Reshaping a nanobody against a STAS/SEC14 domain protein

The surface this nanobody covers has two neighboring parts: a pair of strands joined by a short acidic turn, and a helix bearing both hydrophobic and acidic side chains. It belongs to a STAS/SEC14 domain-containing protein from a Methylocystaceae bacterium. All structures and binding outcomes here come from computation, not from measurement.

Target sequence: MIILDTDFAPWEGERPTGRVQFSVYDEQVLKYNISGCVDKTLLDVYGSIHEPALQKIKQNGGSWYALFVFKNVTEVTDEALDAIYHYLTALKEKQLLSQYSALVFPNEITISKDKQLAFIECFNKAGASCKSFDRESVALDWLFSCSLS

Starting nanobody: QVQLVESGGGLVQAGDSLRLACAASGITVIRYRTGWFRQAPGKEREYIARILIFGGRTYYADSVKGRYTISRDNAKNTAYLQMNSLKPEDTANYYCAAAKYGLNGEDSSEYDYWGQGTQVTVSS

Computed backbone of the complex, before any changes:
């Protein structure tokens, strides 16, 4: 079940070519499927629907982990990386940043290792405990281990 | 093909205990959130209990808290509902259900797979 999808977000401006789909796994894990080009336009659309959704989840008493799966992602712009960091910092200030975040970069992904590391650093610098994995199953196992603490 | 099969229902007296089982095939029970629901004749389906994938955390409806315990056994691929101190108002058809996704595990619409039910009848 998908709760949010940037392809269907209300949006007046030029639409991005990338996509973020967001669902809840096991009531406790916010799962994001990311594809295409991750640019500033995608993050603007994403932010417009994502933060209100987090506010709703928080109001219902949830705490959560995050799982980001970079499926057919073809590009991540430097402008997007800057925007991601500022957004995560804003979420932290509002107490909406997840305790633990797992990033899945599948082996076939074309994003450079430097950009993968930059993603990880955005989360850690914003105050989330973040690790990356090459498979979703291993990422979920790690989040499970975090839930036992 | 996913199947959930409940068993262990029957006729008991008030104060007795029963253990319901939900045997799963086509899925691995510990990889799914398992919920128990019940429905008495002429009434809406009622949430009873659930056990989450992560941490095996358990939650109970107020009407059964302290009397019922949900658990699972990976080796048998089965979830269980232990029901103690049974009352006539616990009389109902009991269903197990499973899902991986959903924000509200008390909402029956957030479950993907359902068993056929097992009848529990509690006489005074």
């Amino acid at each position: 079940m998908i709760i949010l999808d940037t392809d269907f977000a209300p949006w007046e401006g030029e639409r991005p070519t990338g996509r973020v789909q967001f669902s809840v796994y096991d009531e406790q894990v916010l799962k994001y499927n990311i594809s295409g080009c991750v640019d500033k336009t995608l993050l603007d659309v994403y932010g417009s629907i994502h933060e209100p959704a987090l506010q709703k989840i928080k109001q219902n008493g949830g705490s959560w982990y995050a799982l980001f799966v970079f499926k057919n992602v073809t590009e991540v712009t430097d402008e997007a990386l800057d925007a991601i960091y500022h957004y995560l910092t804003a979420l932290k200030e509002k107490q909406l940043l997840s305790q633990y975040s797992a990033l899945v970069f599948p082996n076939e992904i074309t994003i450079s290792k430097d950009k993968q590391l930059a993603f990880i650093e955005c989360f850690n610098k914003a105050g989330a405990s973040c690790k990356s994995f090459d498979r979703e199953s291993v990422a979920l196992d790690w989040l499970f281990s975090c839930s036992l603490s | 093909q996913v199947q959930l099969v409940e068993s262990g229902g029957g006729l008991v007296q008030a104060g007795d205990s029963l253990r319901l089982a939900c045997a799963a095939s086509g899925i691995t029970v510990i990889r799914y959130r398992t919920g128990w629901f019940r429905q008495a004749p002429g009434k809406e389906r009622e949430y009873i209990a659930r056990i989450l994938i992560f941490g095996g955390r358990t939650y109970y409806a107020d009407s059964v808290k302290g009397r019922y315990t949900i658990s699972r056994d990976n080796a048998k691929n089965t979830a269980y509902l232990q029901m103690n101190s049974l009352k006539p108002e616990d009389t109902a058809n009991y269903y197990c259900a499973a899902a991986k996704y959903g924000l509200n595990g008390e909402d029956s619409s957030e479950y993907d797979y359902w068993g056929q039910g097992t009848q529990v009848t509690v006489s005074s």

Residues are numbered sequentially along each chain, not by an antibody scheme. Each candidate makes replacements in the template, the best nanobody so far, and is compared with it.

What does Arg50→Phe/Phe54→Leu do to the CDR2 loop? Arg50 forms a salt bridge with target Glu27, while Phe54 lies against target Tyr25, Val29, Leu140, Leu143 and Phe144. The candidate scores far below the template, and no reliable binding arrangement emerges. Losing a charge pair and a broad aromatic contact together probably costs too much, though their shares cannot be separated.

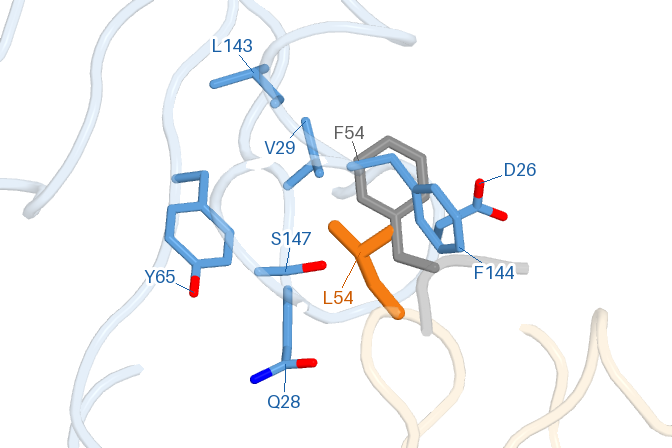
Phe54→Leu near target Val29, Leu143 and Phe144, with the old side chain in gray, the new one in orange and target residues in blue. The close-ups each come from a single predicted structure, whose polar contacts are dashed; the text goes by what most predictions agree on, which may be fewer bonds.

How does Leu52→Ala/Tyr101→Leu fare? Leu52 in CDR2 touches target Glu27 and Gln28, and Tyr101 in CDR3 rests on target Tyr25 and hydrogen-bonds to target Lys31. Predicted binding is reduced. The nanobody shifts, bringing Leu101 against target Tyr25, Asp26 and Val29, while Ala52 finds no lasting partner. Alanine may be too short to support the acidic turn.

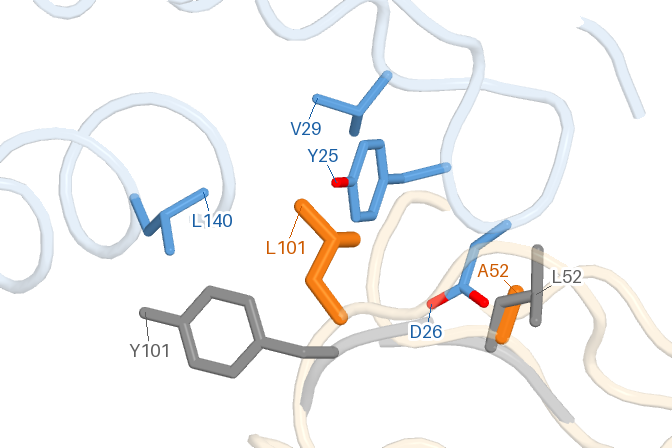
Leu52→Ala/Tyr101→Leu, with the binders superimposed, near target Tyr25, Asp26, Val29 and Leu140.

What about Gly55→Met/Tyr101→Ile? Gly55 in CDR2 only grazes target Phe144, Ser147 and Leu148, and Tyr101 has its contacts with target Tyr25 and Lys31. This candidate scores above the template and takes its place.

Ile101 meets target Tyr25, Val29 and Leu140, whereas Met55 merely brushes target Gln28. The pose shifts too: in CDR1, Ile30 and Arg31 reach target Phe144, and Arg33 leaves its salt bridge with target Glu27 to lie against Asp26. A branched hydrophobic side chain plausibly suits the patch between strands and helix, although neither replacement is tested alone.

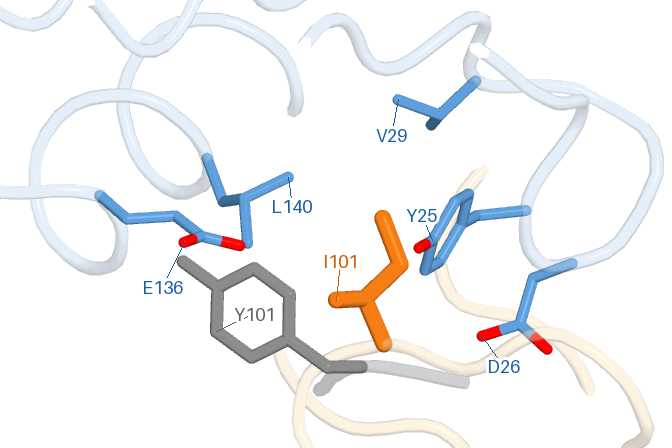
Tyr101→Ile, with the binders superimposed, near target Tyr25, Val29 and Leu140.

What follows from Leu52→Tyr/Phe54→Leu? Leu52 now touches target Asp26 and Glu27, and Phe54 sits among target Gln28, Val29, Tyr65, Leu143, Phe144 and Ser147. Predicted binding is sharply reduced, and the nanobody cannot be placed with confidence. Tyrosine may crowd the turn, and leucine may fill the hydrophobic pocket less fully than a ring does.

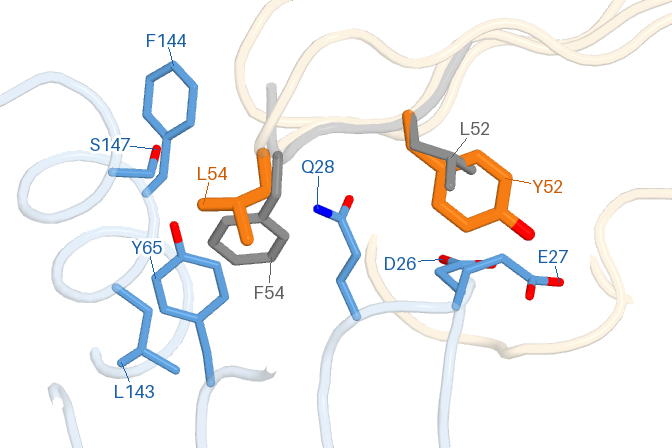
Leu52→Tyr/Phe54→Leu, with the binders superimposed, near target Asp26, Glu27, Tyr65 and Phe144.

Where does Leu52→Val/Lys100→Arg lead? Leu52 lies on the target's acidic turn, while Lys100 in CDR3 touches target Ser137 and Leu140 and pairs with Asp141. Predicted binding is improved, and both replacements enter the template. Val52 touches only target Asp26, Arg100 keeps target Leu140 and the Asp141 salt bridge, and Ile101 loses contact with target Val29. Arginine's broad charged group may suit the aspartate better, but the contacts show no clear reason for the gain.

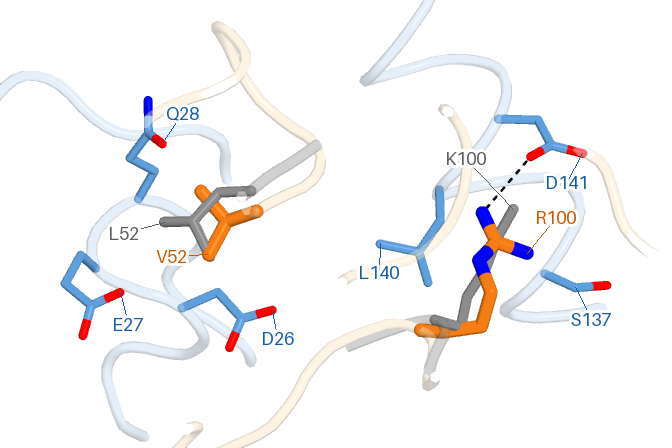
Leu52→Val/Lys100→Arg beside target Asp26, Glu27, Leu140 and Asp141.

How does the interface respond to Arg31→Gln/Tyr59→Leu? Binder Arg31 pairs with target Asp141 and leans on Phe144, while Tyr59 in CDR2 lies against target Glu27. The result falls far below the template. Gln31 retains target Phe144 without the salt bridge, and Leu59 hardly reaches target Glu27. The cost could come from removing positive charge near an acidic surface, from losing the tyrosine's packing, or from both.

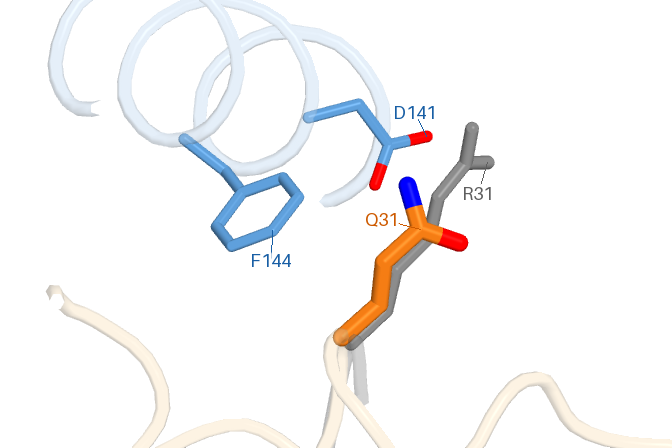
Arg31→Gln beside target Asp141 and Phe144.

What happens with Val52→Asn/Met55→Gly? Val52 touches target Asp26, and Met55 has only glancing contact with target Gln28 and Tyr65. The candidate scores above the template, so both replacements are carried forward.

Asn52 still lies against target Asp26 and adds hydrogen bonds to its backbone and to target Glu27. Gly55, the starting residue restored, makes no consistent contact. A small amide probably suits this polar turn because it can donate hydrogen bonds that valine's side chain cannot, though removing methionine may also contribute.

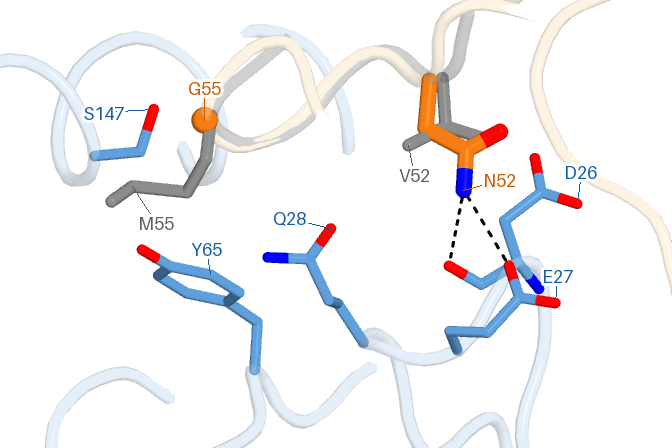
Val52→Asn/Met55→Gly beside target Asp26, Glu27, Gln28 and Tyr65.

What does Arg100→Ser/Gly102→Val do in CDR3? Arg100 engages target Leu140 and Asp141, and Gly102 hydrogen-bonds through its backbone to target Asp26. Predicted binding is greatly reduced, with no dependable pose. Serine cannot supply the salt bridge, and valine may obstruct the close approach of the two backbones.

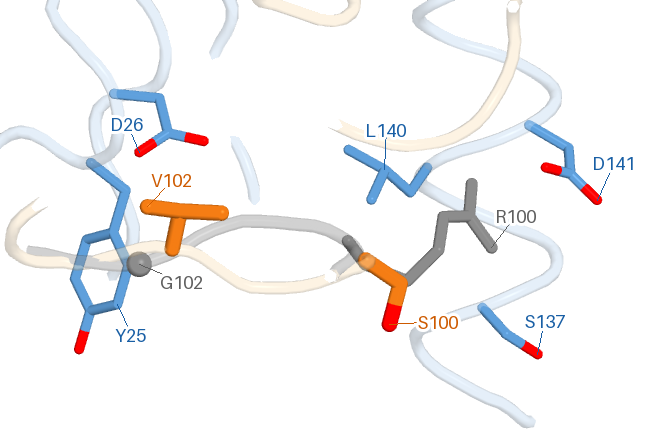
Arg100→Ser/Gly102→Val, with the binders superimposed, near target Asp26, Leu140 and Asp141.

How does Arg31→Lys/Leu103→Arg compare? Binder Arg31 contacts target Asp141 and Phe144, and Leu103 in CDR3 rests on target Ile3 and Tyr25. Predicted binding is essentially unchanged, and the template stays. The new lysine keeps target Phe144 but loses the salt bridge, while Arg103 retains leucine's partners and adds target Met1. Arginine's long carbon stem may stand in for leucine. The bridge from position 31 looks dispensable here, unless the two replacements offset each other.

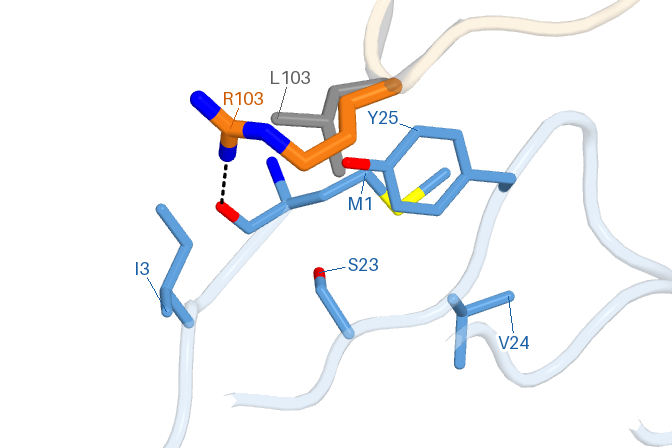
Leu103→Arg beside target Met1, Ile3 and Tyr25.

What comes of Phe54→Trp/Tyr59→Arg? Phe54 occupies the pocket between the target's strands and helix, and Tyr59 touches target Glu27. This pair scores well below the template, by a large margin. Trp54 reaches target Leu140 but loses Leu143, Phe144 and Ser147. Arg59 gains a salt bridge to target Glu27 as Asn52 loses its hydrogen bond there. The larger ring seems to sit differently, and a new charge pair evidently does not guarantee a net gain.

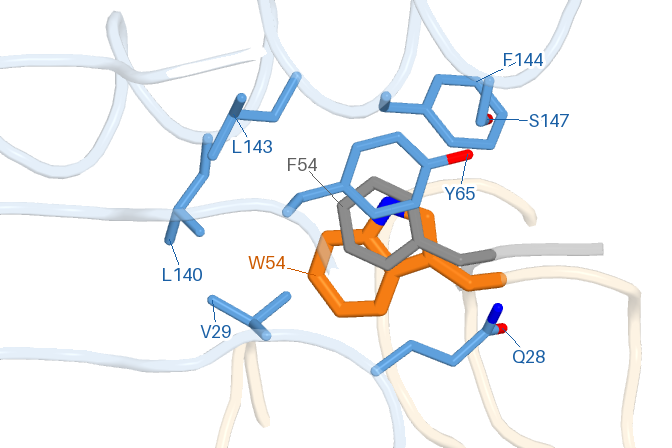
Phe54→Trp among target Val29, Tyr65, Leu140, Leu143 and Phe144.

And Tyr59→Asn/Gly102→Tyr? Both original residues meet the target's turn, Tyr59 at Glu27 and Gly102 at Asp26. Predicted binding is much reduced, and the complex has no trustworthy arrangement. A bulky ring probably cannot fit where glycine sits, and the shorter asparagine may give up the packing at position 59.

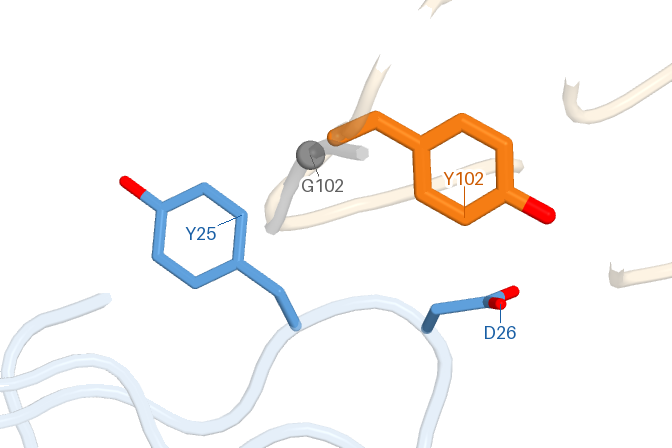
Gly102→Tyr beside target Tyr25 and Asp26.

What is the effect of Arg33→Gly/Arg100→Leu? Arg33 forms a salt bridge with target Asp26, and Arg100 forms one with target Asp141. The candidate lands far below the template, without a convincing pose. Neither new residue is charged, so the nanobody likely loses electrostatic anchors on both turn and helix.

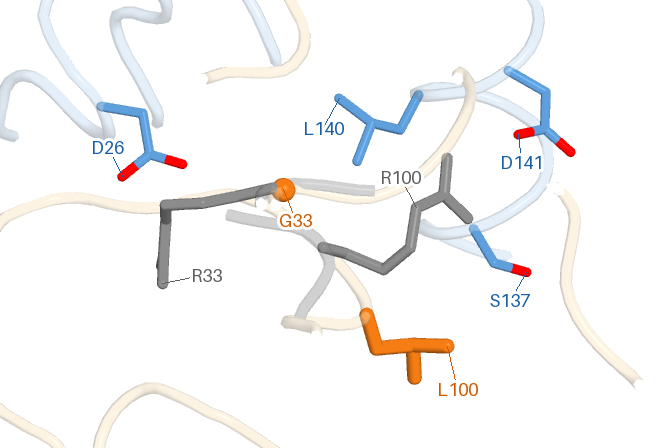
Arg33→Gly/Arg100→Leu, with the binders superimposed, near target Asp26, Leu140 and Asp141.

How does Asn52→Gly/Ile101→Arg turn out? Asn52 hydrogen-bonds to target Asp26 and Glu27, and Ile101 contacts target Tyr25, Asp26, Val29 and Leu140. Predicted binding is heavily reduced. In a shifted pose, Gly52 only skims target Gln28, and Arg101 touches and hydrogen-bonds to target Tyr25 but loses isoleucine's other partners. The missing amide and a charge at a hydrophobic patch are both plausible causes.

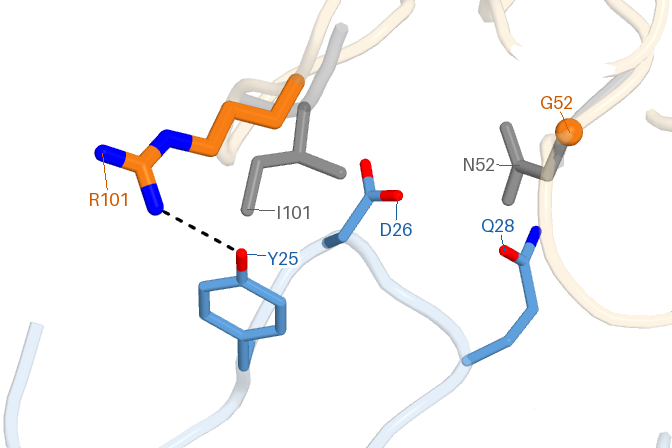
Asn52→Gly/Ile101→Arg, with the binders superimposed, near target Tyr25, Asp26 and Gln28.

What does Ile30→Trp/Ile101→Ser bring? Ile30 rests on target Phe144, while Ile101 spans the patch from target Tyr25 to Leu140. It scores far below the template, leaving the nanobody's placement uncertain. Serine is probably too small and polar for that patch, and tryptophan may crowd the helix.

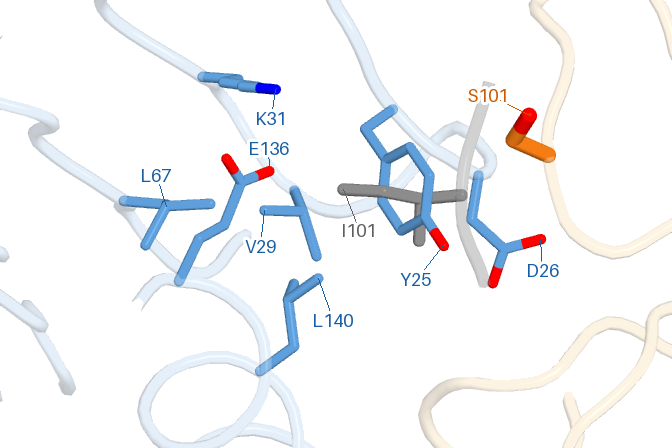
Ile101→Ser among target Tyr25, Val29, Leu67 and Leu140.

Where does Ile53→Val/Phe54→Tyr stand? Ile53 in CDR2 touches target Phe144, and Phe54 fills the adjoining pocket. Here predicted binding is reduced. Both new residues keep the same packing partners, and Tyr54 hydrogen-bonds to the backbone of target Leu140. However, its own backbone bond to target Gln28 is gone, and Asn52 and Ile101 no longer pack against target Asp26. Accommodating the hydroxyl may loosen the fit at the turn, though the smaller valine could also matter.

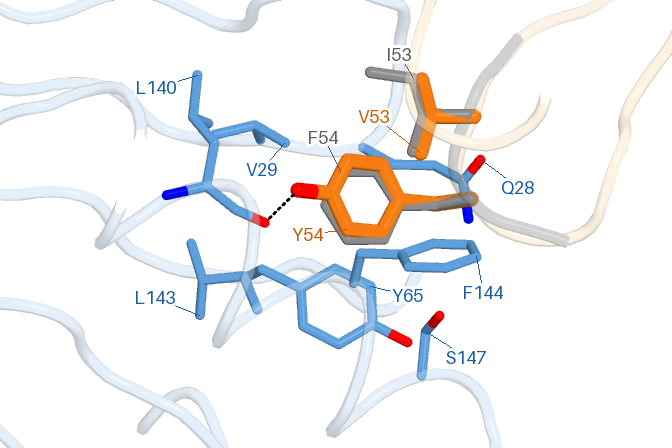
Ile53→Val/Phe54→Tyr among target Gln28, Tyr65, Leu140 and Phe144.

What about Arg31→Lys/Arg100→His? Both binder arginines form salt bridges with target Asp141. Predicted binding is strongly reduced. The lysine keeps only target Phe144, and His100 just grazes target Asp26, so neither pairs with Asp141. Because the same lysine is tolerated alongside Leu103→Arg, the likelier cause is losing Arg100, or losing both bridges at once.

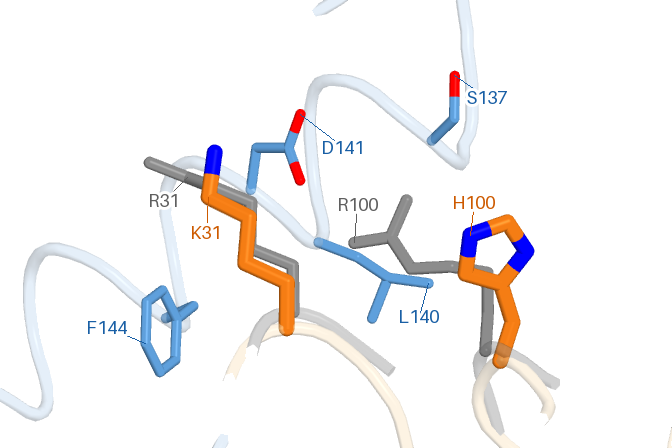
Arg31→Lys/Arg100→His beside target Leu140, Asp141 and Phe144.

How does Tyr59→Lys/Gly102→Ala fare? Tyr59 lies against target Glu27, and the Gly102 backbone bonds to target Asp26. The candidate scores far below the template. Ala102 preserves those hydrogen bonds, but Lys59 has no stable contact and Phe54 loses its backbone bond to target Gln28. Binder Arg57 picks up a salt bridge with target Glu27. Lost tyrosine packing or strain from the added methyl group may be responsible, though the contacts do not fully explain so large a drop.

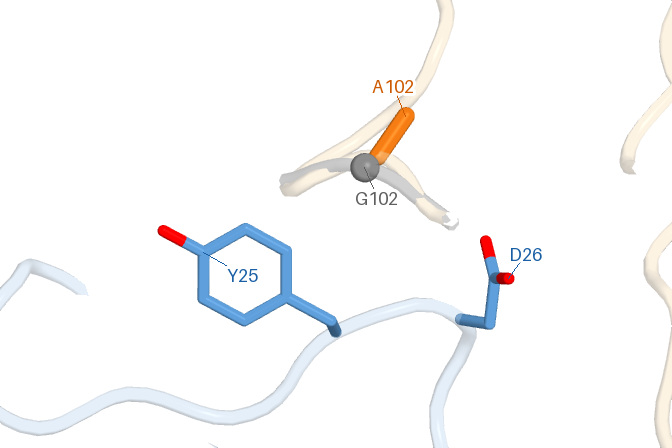
Gly102→Ala beside target Tyr25 and Asp26.

The best design overall is the template produced by Val52→Asn/Met55→Gly. Its net difference from the starting nanobody is Leu52→Asn/Lys100→Arg/Tyr101→Ile. It scores far above the start, and its interface is predicted with confidence.

Final nanobody: QVQLVESGGGLVQAGDSLRLACAASGITVIRYRTGWFRQAPGKEREYIARINIFGGRTYYADSVKGRYTISRDNAKNTAYLQMNSLKPEDTANYYCAAARIGLNGEDSSEYDYWGQGTQVTVSS

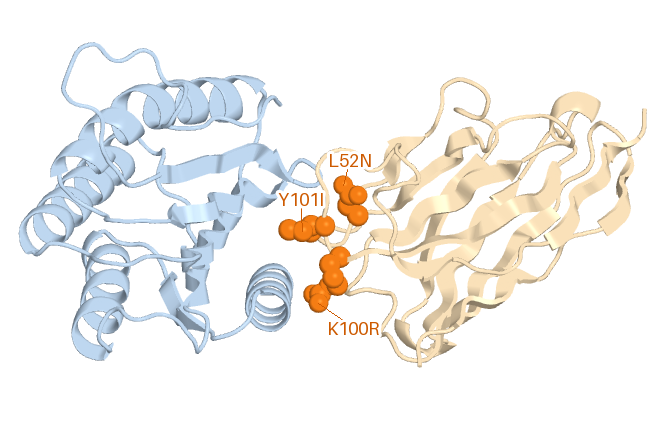
The whole final complex, with the target in pale blue, the binder in pale orange and side chains that differ from the start as orange spheres.

At the target's acidic turn, the predictions favor positive charges and compact hydrogen-bond donors. Binder Arg33 and Arg50 pair with target Asp26 and Glu27 respectively, Asn52 bonds to both, and Gly102 brings its backbone close, with Tyr59 packed alongside. On the helix, they favor binder Arg100 facing target Asp141, supported by a positive residue at position 31.

Between these charged sites, the predictions favor hydrophobic side chains of particular shapes: binder Phe54 in the pocket lined by target Val29, Tyr65, Leu143 and Phe144, Ile101 across target Tyr25, Val29 and Leu140, and Ile30 and Ile53 on target Phe144. Binder position 103 appears more permissive. The predictions disfavor resizing Phe54, adding a side chain at Gly102, making position 101 polar, putting a tiny or aromatic residue at 52, giving up Tyr59, or stripping the charges that face target Asp26 and Asp141. Since every candidate changes two residues, these preferences are inferences from the overall pattern.